The target was the bacterial major cold shock protein: MVQGTVKWFNTDKGFGFISQENGADVFAHFSEIKSNGFKSLEDGQKVQFDVEQGKRGLQAVNIIKIS

The starting antibody Fv, with its heavy (HC) and light (LC) chains each numbered sequentially: VH: EVQLVESGGGLVQPGGSLRLSCAASGFTFSLSYMNWVRQAPGKGLEWVGEIGTNIVSATTHYAESVKGRFTISRDDSKNSLYLQMNSLKTEDTAVYYCARLRIWDPALYSGKITRIPWGQGTTVTVSS VL: DIVMTQTPLSLSVTPGQPASISCKSSQSLLDDFGMIDLNWVLQKPGQSPQRLIYEASNRLSGVPDRFSGSGSGTDFTLKISRVEAEDVGVYYCMQDYDLITFGQGTKLEIK

Modelled complex:
Amino acid sequence: MVQGTVKWFNTDKGFGFISQENGADVFAHFSEIKSNGFKSLEDGQKVQFDVEQGKRGLQAVNIIKIS
Amino acid sequence: EVQLVESGGGLVQPGGSLRLSCAASGFTFSLSYMNWVRQAPGKGLEWVGEIGTNIVSATTHYAESVKGRFTISRDDSKNSLYLQMNSLKTEDTAVYYCARLRIWDPALYSGKITRIPWGQGTTVTVSS
Amino acid sequence: DIVMTQTPLSLSVTPGQPASISCKSSQSLLDDFGMIDLNWVLQKPGQSPQRLIYEASNRLSGVPDRFSGSGSGTDFTLKISRVEAEDVGVYYCMQDYDLITFGQGTKLEIK
């Protein structure tokens, strides 16, 4: 797992991007958020996740909010 | 400015080999999926294959017509994409383009991307 | 493999008149993220291909608004509200749902 910061997340569309320390932005979809409640992220939120090569490009999976 | 420049095309006999190169600039090559697309004379576009990024483990996929004969590779330190073509057939005669066909970038959704790069193409002729 | 079928394969249009190009996929292009993985590409005479439309209906920045894409599921349409001389070329639909495949192309000419 790696750590990153939510660059932006569009709640209506259910996706956004997470910035990593190495400068790579990764796609984040609400379906990968590990939460018992509403599956959304906030700009600037700290998260933990795994990176996979999706069909469109790099994506975050198993996203866990840590702040 | 975003650029893709193909090279290495030429005339080769059936059964021969060629290696195509594509030099990339103006975008983060190491984070981009890259593709080869070809166009036979007077015909439409045909996808050849795709290579993912090295960040996780670069995977390659190929059209059935080239599987087992063509190999896509990349060198991120040189911003370069390659197509090794072996066991060439006359039906492989085409212009070969390198292209960034998949864009998953925040800049796309903010309207900052005005052009998704394709190269100018390099011509491969397989003829006896 | 996903088969992409375009109609017509050739279209001759008087300048200022509308044009419409159909593309049909052998399966749905609606992906798990709710996006439609359908693109339109134009190859002008003597040039490399260029993307016009992504996600079925989104124009790339700088593409004239006379171009519009529509459709969902398996049936897609590219419309040009008023054809201009610079619009000549071959139009391809391209799916990026599972690998990548192109339609056969539609040649647009001015008559």
């Amino acid at each position: 797992m790696v750590q990153g910061t939510v660059k932006w997340f569009n709640t209506d569309k259910g996706f956004g991007f997470i910035s990593q320390e190495n400068g790579a932005d990764v796609f984040a979809h609400f379906s990968e958020i590990k939460s018992n409640g509403f599956k959304s992220l906030e700009d600037g939120q700290k998260v933990q996740f795994d990176v996979e090569q999706g069909k469109r490009g790099l994506q975050a999976v198993n996203i866990i909010k840590i702040s | 400015e975003v650029q893709l420049v193909e090279s290495g095309g030429g005339l080769v006999q059936p059964g021969g080999s060629l290696r195509l190169s594509c030099a990339a600039s103006g975008f983060t090559f190491s984070l981009s999926y890259m593709n080869w697309v070809r166009q036979a004379p007077g015909k439409g576009l045909e996808w050849v294959g795709e290579i993912g990024t090295n960040i996780v483990s670069a995977t390659t996929h190929y059209a059935e017509s080239v599987k087992g004969r063509f190999t896509i590779s990349r060198d991120d330190s040189k911003n370069s994409l390659y197509l090794q073509m072996n066991s060439l057939k006359t039906e492989d005669t085409a212009v070969y383009y390198c292209a960034r066909l998949r864009i998953w970038d925040p800049a796309l959704y903010s309207g900052k991307i005005t052009r998704i790069p394709w190269g100018q193409g390099t011509t491969v002729t397989v003829s006896s | 493999d996903i088969v992409m079928t375009q109609t017509p394969l050739s279209l001759s249009v008087t300048p200022g008149q509308p044009a419409s190009i159909s593309c049909k996929s052998s399966q749905s292009l609606l992906d798990d993220f709710g996006m439609i993985d359908l693109n339109w590409v134009l190859q002008k005479p003597g040039q490399s291909p260029q993307r016009l439309i992504y996600e079925a209906s989104n124009r790339l920045s700088g593409v004239p608004d006379r171009f519009s894409g529509s459709g969902s599921g398996t049936d897609f349409t590219l419309k040009i509200s008023r054809v201009e001389a610079e619009d000549v070329g071959v139009y391809y639909c391209m799916q990026d749902y599972d690998l990548i495949t192109f339609g056969q192309g539609t040649k647009l000419e001015i008559k």

All structures and binding effects described here were predicted by computer, and none was measured at the bench.

## Step 1: LC Glu55Ala and LC Tyr97Asn

The starting design served as the first template. Its LC Glu55 formed a salt bridge with target Arg56, and LC Tyr97 had a backbone hydrogen bond with target Lys55. Swapping them for alanine and asparagine reduced predicted binding. The variant could not be placed reliably on the target. Losing the charge partner of Arg56 was a plausible cause, though either swap could have contributed.

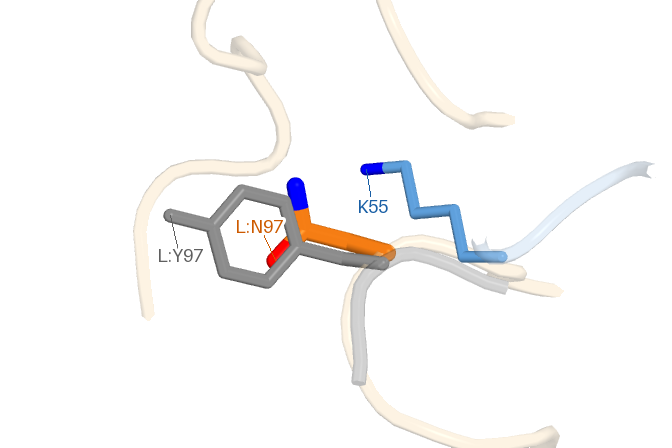
LC Tyr97Asn beside target Lys55, with the old side chain in gray, the new one in orange and the target in blue. Each close-up shows one of several predicted models, with close polar atoms joined by dashes; the text goes by what most predictions agree on, which may be fewer bonds.

## Step 2: LC Met35Phe

LC Met35, in CDR-L1, lay against target Phe15 and Phe27. With phenylalanine there, the variant outperformed the template in silico and replaced it. The ring kept both neighbors and also reached target Arg56, while HC Val56 gained a backbone hydrogen bond with target Gln53. A flat, rigid ring probably suited this exposed aromatic patch better than flexible methionine did.

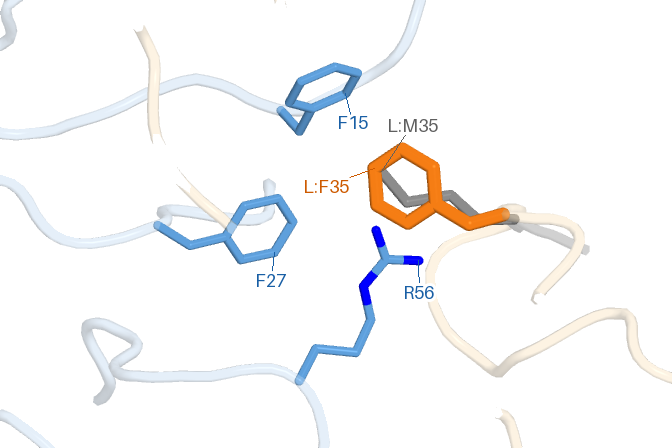
LC Met35Phe with target Phe15, Phe27 and Arg56.

## Step 3: HC Arg102Trp and LC Phe33Asn

HC Arg102, in CDR-H3, touched target Lys55 and Arg56 and hydrogen-bonded to the Lys55 backbone. LC Phe33 rested on target Phe27 and His29. The double swap scored below the template.

HC Trp102 retained only the Arg56 contact. LC Asn33 kept its neighbors and added hydrogen bonds with target His29 and Gln59, but HC Tyr33 lost its bonds to the backbone of target Gly54 and Gly57. The new polar contacts apparently did not make up for a looser hold on that loop.

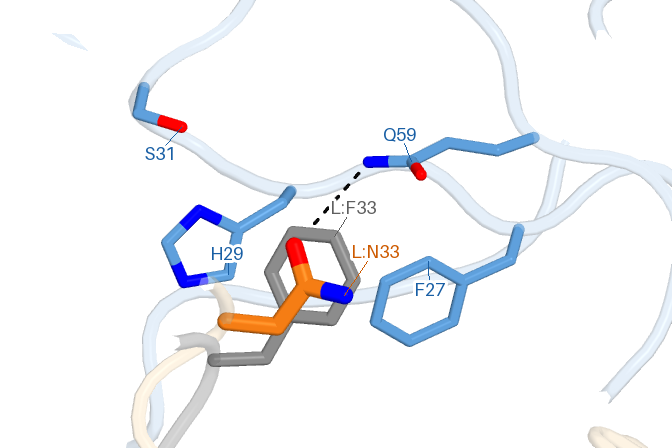
LC Phe33Asn with target Phe27, His29, Ser31 and Gln59.

## Step 4: LC Asp31Leu

In the template, LC Asp31 of CDR-L1 was salt-bridged to target Arg56. Leucine reduced predicted binding sharply and left no trustworthy model of the complex. The swap removed a negative charge beside target Lys55 and Arg56, where a purely hydrophobic side chain was probably a poor match.

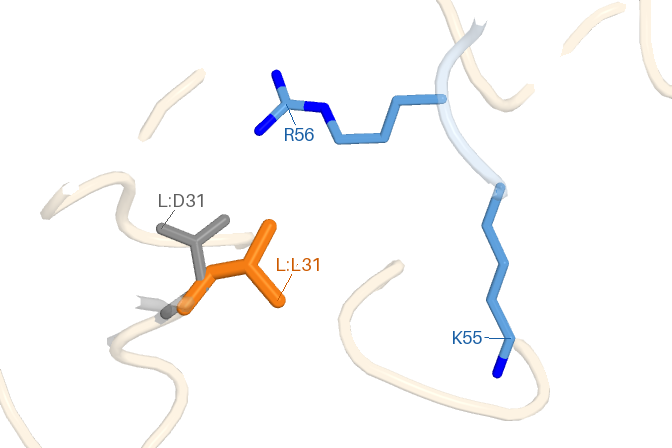
LC Asp31Leu with target Lys55 and Arg56.

## Step 5: HC Tyr33Ser and HC Thr53Arg

HC Tyr33, in CDR-H1, lay along target Gln53, Gly54 and Gly57, hydrogen-bonding to the backbone of both glycines. HC Thr53, in CDR-H2, had a backbone hydrogen bond with Gln53. Serine and arginine at these positions scored far below the template, with no dependable binding geometry. Serine was probably too short to reach the loop, and arginine brought bulk and positive charge near an already basic segment. Their effects could not be separated.

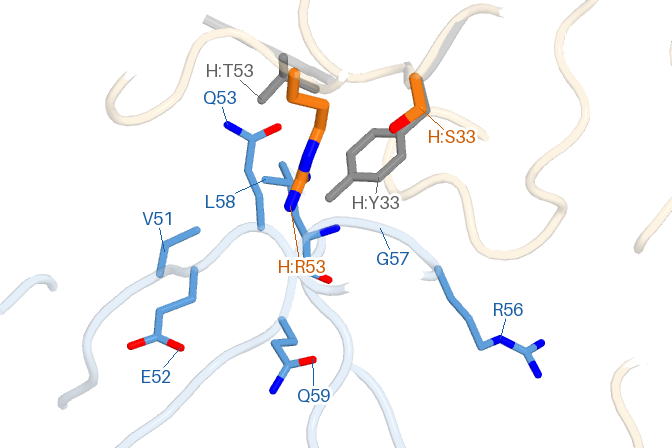
HC Tyr33Ser and HC Thr53Arg laid onto the template's pose, with target Val51 to Gln53 and Arg56 to Gln59.

## Step 6: HC Val56Leu and LC Phe33Asp

HC Val56 touched target Val51 and Gln53, with a backbone hydrogen bond to the latter, and LC Phe33 covered target Phe27 and His29. This pair of swaps underperformed in silico.

HC Leu56 contacted target Glu52 and Gln53 without the hydrogen bond. LC Asp33 stayed by His29, gaining a backbone hydrogen bond, but lost Phe27. Together with step 3, this suggested a preference for a ring at LC position 33, although neither polar replacement was tested alone.

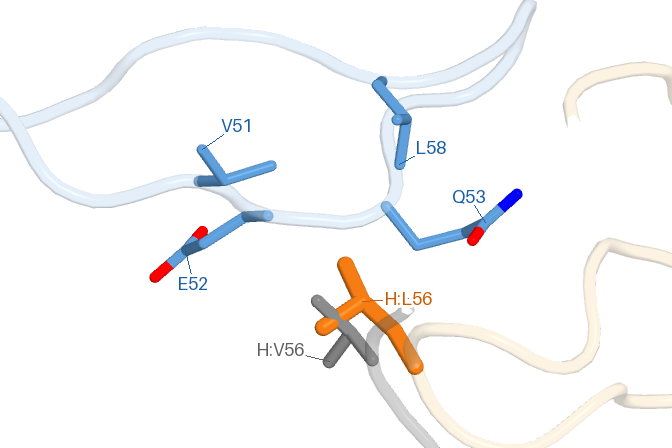
HC Val56Leu with target Val51, Glu52, Gln53 and Leu58.

## Step 7: HC Asp105Phe and LC Glu55Ala

HC Asp105, in CDR-H3, only grazed target Phe17, whereas LC Glu55 paired with target Arg56. Together the swaps were predicted to impair binding severely, and no convincing complex emerged. As in step 1, alanine could not supply the salt bridge. The added phenylalanine may also have disturbed CDR-H3.

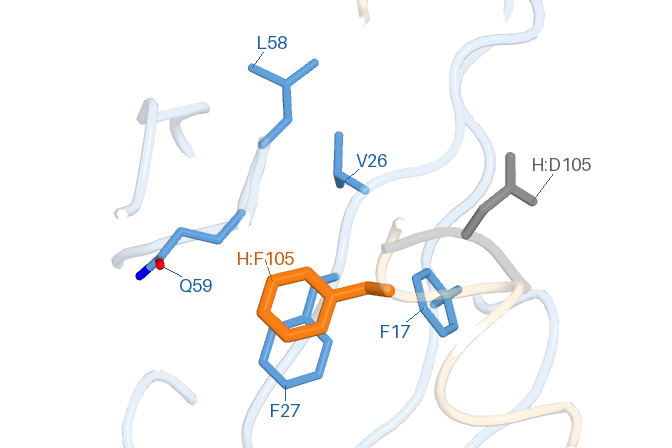
HC Asp105Phe laid onto the template's pose, with target Phe17, Val26, Phe27, Leu58 and Gln59.

## Step 8: HC Asp105Leu

Here HC Asp105, with its marginal contact to target Phe17, was changed alone. The leucine variant scored far below the template.

HC Leu105 met target Phe27 and Arg56 and formed a main-chain hydrogen bond with Arg56, but the binder shifted on the target. HC Leu31 left target Ala24, and HC Tyr33 lost its bonds to the loop glycines. The aspartate may therefore have helped to hold CDR-H3 in shape, a role that needs little direct contact with the target.

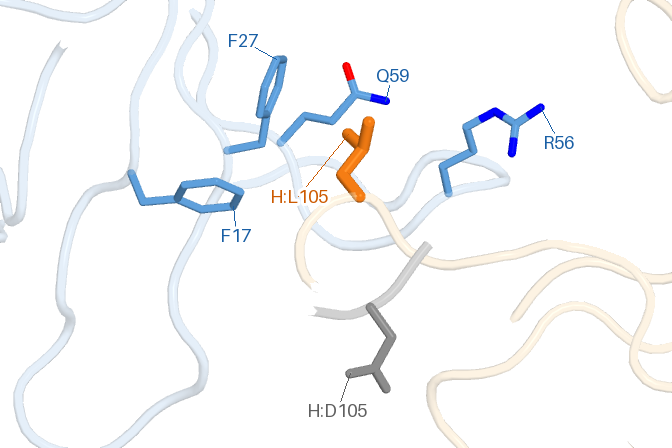
HC Asp105Leu with the template laid onto the variant's pose, showing target Phe17, Phe27, Arg56 and Gln59.

## Step 9: HC Tyr109Asp

HC Tyr109, in CDR-H3, sat against the cluster of target Trp8, Phe15 and Phe17. With aspartate, predicted binding was greatly reduced, and the binder's placement was too uncertain to read contacts from. A short, charged side chain would cover little of those rings, and would be costly to strip of water beside them.

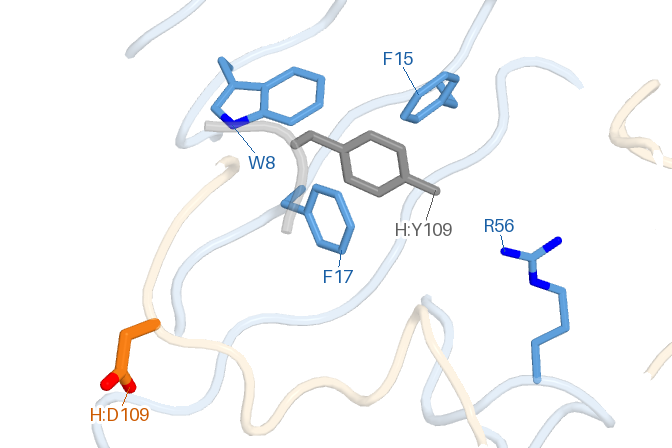
HC Tyr109Asp laid onto the template's pose, with target Trp8, Phe15, Phe17 and Arg56.

## Step 10: HC Asp105Phe and LC Phe35His

HC Asp105 lay at the fringe of target Phe17, and LC Phe35 contacted target Phe15, Phe27 and Arg56. The combination underperformed badly in silico and gave no reliable structure. Histidine is smaller and more polar than phenylalanine, so it may have fitted the patch less well. However, every variant with a hydrophobic residue at HC position 105 fared very poorly, so the loss could not be pinned on histidine.

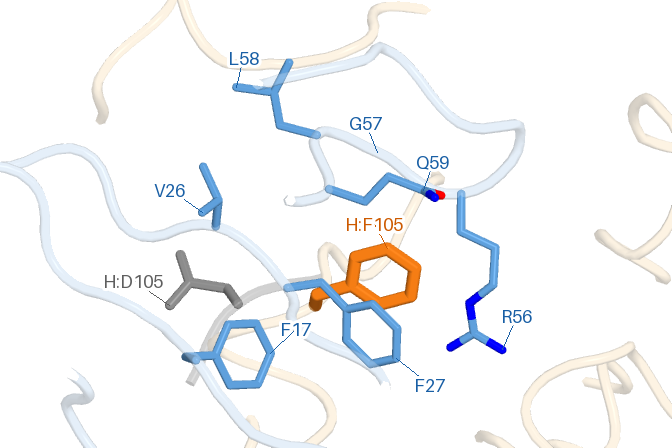
HC Asp105Phe laid onto the template's pose, with target Phe17, Val26, Phe27 and Arg56 to Gln59.

## Step 11: HC Tyr109Phe

This swap removed only the hydroxyl from HC Tyr109, the ring facing target Trp8, Phe15 and Phe17. It was predicted to impair binding, though less than aspartate had.

HC Phe109 touched the same residues, so its own contacts did not explain the drop. Elsewhere, HC Arg102 lost its packing against target Arg56, and HC Trp104 moved off target Gly57. The hydroxyl may have helped to position CDR-H3.

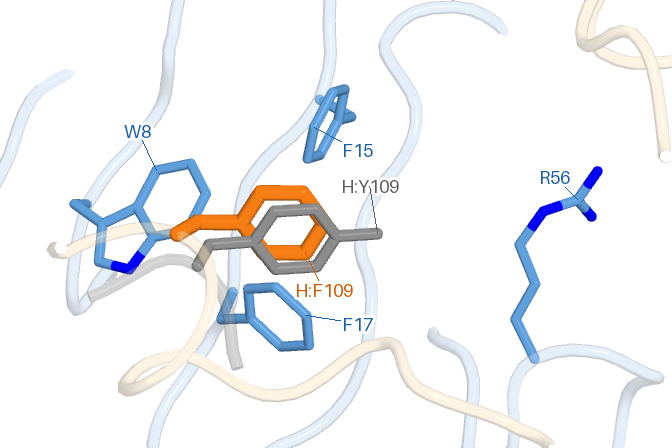
HC Tyr109Phe with target Trp8, Phe15, Phe17 and Arg56.

## Step 12: HC Thr53Leu and HC Pro106Leu

HC Thr53 had its backbone hydrogen bond with target Gln53, and HC Pro106 nestled among target Lys7, Trp8, Phe17 and Asp25. Leucine at both sites scored below the template.

HC Leu53 touched target Leu58 instead of bonding to Gln53, and HC Leu106 lost Asp25. HC Val56 and Ser57 also gave up their bonds with Gln53. The cost could have come from this disrupted CDR-H2 network, from losing proline's rigidity in CDR-H3, or from both.

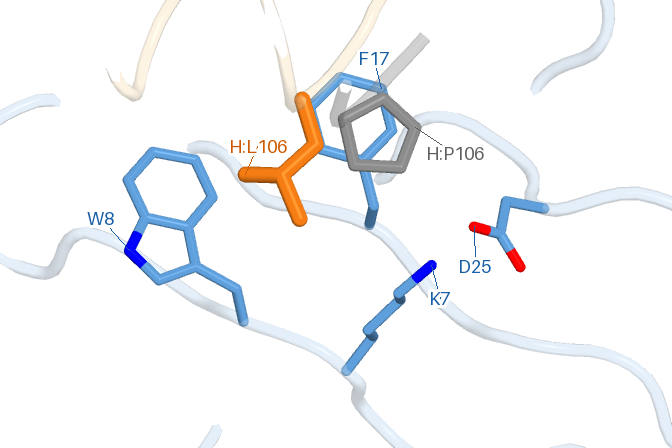
HC Pro106Leu with target Lys7, Trp8, Phe17 and Asp25.

## Step 13: HC Tyr33Phe and HC Gly52Leu

HC Tyr33 touched target Gln53 and hydrogen-bonded to target Gly54 and Gly57, while HC Gly52 hardly reached Gln53. Predicted binding was improved by the two swaps, and the variant became the template.

HC Leu52 now leaned on Gln53. HC Phe33 lay against target Arg56 and Gly57 without the hydrogen bonds, and HC Trp104 spread onto target Phe17, Gly54 and Lys55. LC Asp31 lost its salt bridge with Arg56. Filling the space beside Gln53 may have outweighed the lost polar contacts, but neither swap was tested alone.

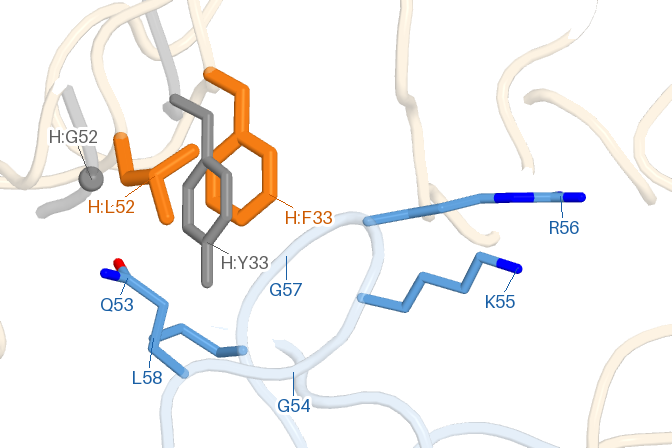
HC Tyr33Phe and HC Gly52Leu with target Gln53 to Leu58.

## Step 14: LC Phe35Val

In the new template, LC Phe35 rested on target Phe15 and Phe27. Valine underperformed by a wide margin in silico, and its contacts could not be modelled with confidence. It is hydrophobic but short and branched, so it probably could not span the distance that both methionine and phenylalanine had covered.

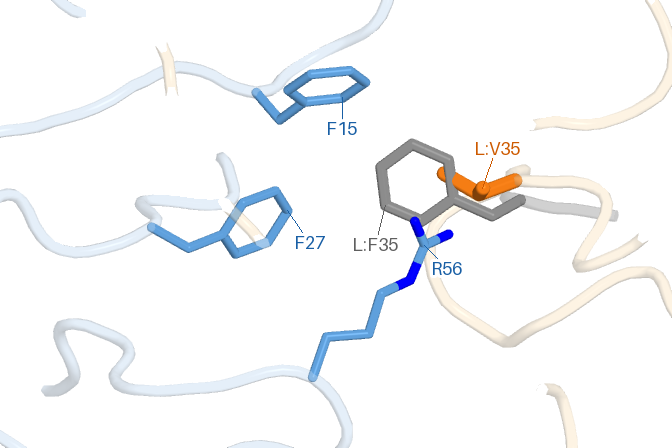
LC Phe35Val with target Phe15, Phe27 and Arg56.

## Step 15: HC Phe33Tyr and LC Asp32Glu

HC Phe33 contacted target Arg56 and Gly57, and LC Asp32 just brushed target His29. Restoring the tyrosine and lengthening the acid gave a variant that scored above the template, so both swaps were carried forward.

HC Tyr33 again hydrogen-bonded to the backbone of target Gly54 and Gly57, and HC Ile103 gained a main-chain bond with Arg56. LC Glu32 remained peripheral. The contacts pointed to the tyrosine hydroxyl as the likelier cause, without ruling out the glutamate.

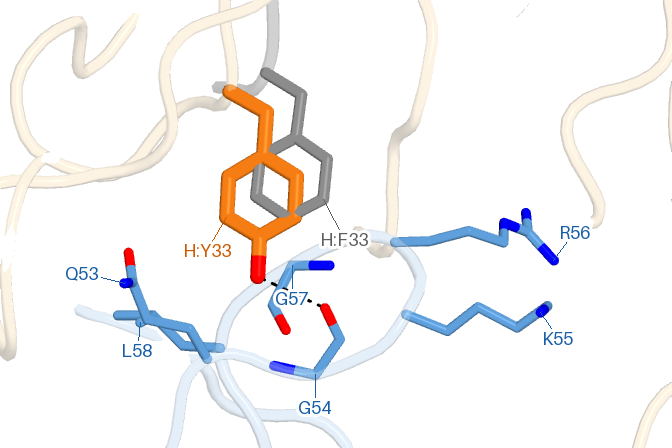
HC Phe33Tyr with target Gln53 to Leu58.

## Step 16: HC Tyr33Arg

HC Tyr33 now lay across target Gly54, Arg56 and Gly57, bonded to both glycines. Arginine reduced predicted binding steeply and was not kept.

HC Arg33 hydrogen-bonded to the backbone of target Gly54 and Lys55, but no longer covered Arg56 or Gly57. HC Thr53 and Ser57 lost their backbone bonds with target Gln53, as did HC Ile103 with Arg56. Hydrogen bonding alone seemed insufficient here, and the basic loop probably favored a neutral ring over a flexible cation.

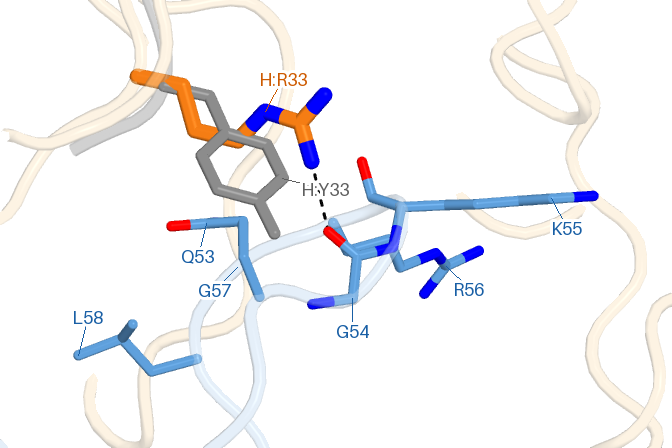
HC Tyr33Arg with target Gln53 to Leu58.

## The resulting design and the target's preferences

The best design came from step 15. It differed from the start by HC Gly52Leu, LC Asp32Glu and LC Met35Phe, and scored far above it, with a confidently predicted interface.

Its sequence: VH: EVQLVESGGGLVQPGGSLRLSCAASGFTFSLSYMNWVRQAPGKGLEWVGEILTNIVSATTHYAESVKGRFTISRDDSKNSLYLQMNSLKTEDTAVYYCARLRIWDPALYSGKITRIPWGQGTTVTVSS VL: DIVMTQTPLSLSVTPGQPASISCKSSQSLLDEFGFIDLNWVLQKPGQSPQRLIYEASNRLSGVPDRFSGSGSGTDFTLKISRVEAEDVGVYYCMQDYDLITFGQGTKLEIK

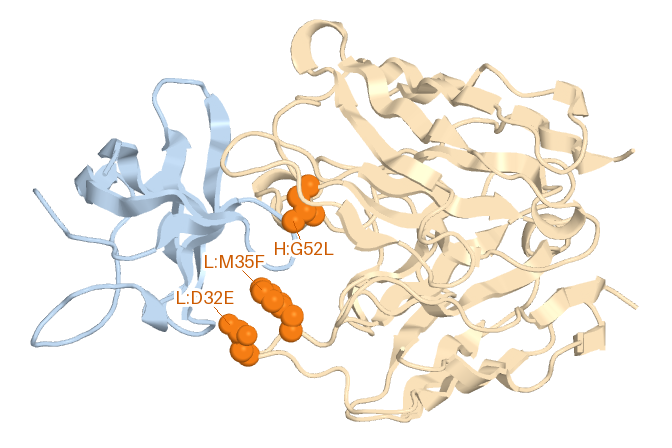
The whole final complex, with the target in pale blue, the binder in pale orange and the side chains that differ from the start as orange spheres.

The predictions favored a binder that covered the target's aromatic face with rings. HC Tyr109 lay on target Trp8, Phe15 and Phe17, LC Phe35 on target Phe15 and Phe27, and LC Phe33 on target Phe27 and His29. HC Trp104 and Pro106 completed that surface.

At the target's basic loop from Gly54 to Gly57, they favored tyrosine at HC position 33, backbone hydrogen bonds from HC Arg102 through Trp104, and acids nearby, with LC Asp31 by Lys55 and LC Glu55 paired with Arg56. The adjoining target Gln53 was best served by packing from HC Leu52 and hydrogen bonds from HC Thr53 and Ser57.

The predictions argued against short or charged side chains on the aromatic face, removing the acids beside the loop, putting arginine at HC position 33, and dropping the hydroxyl of HC Tyr109. They also disfavored hydrophobic replacements for HC Asp105, even though that residue scarcely contacted the target.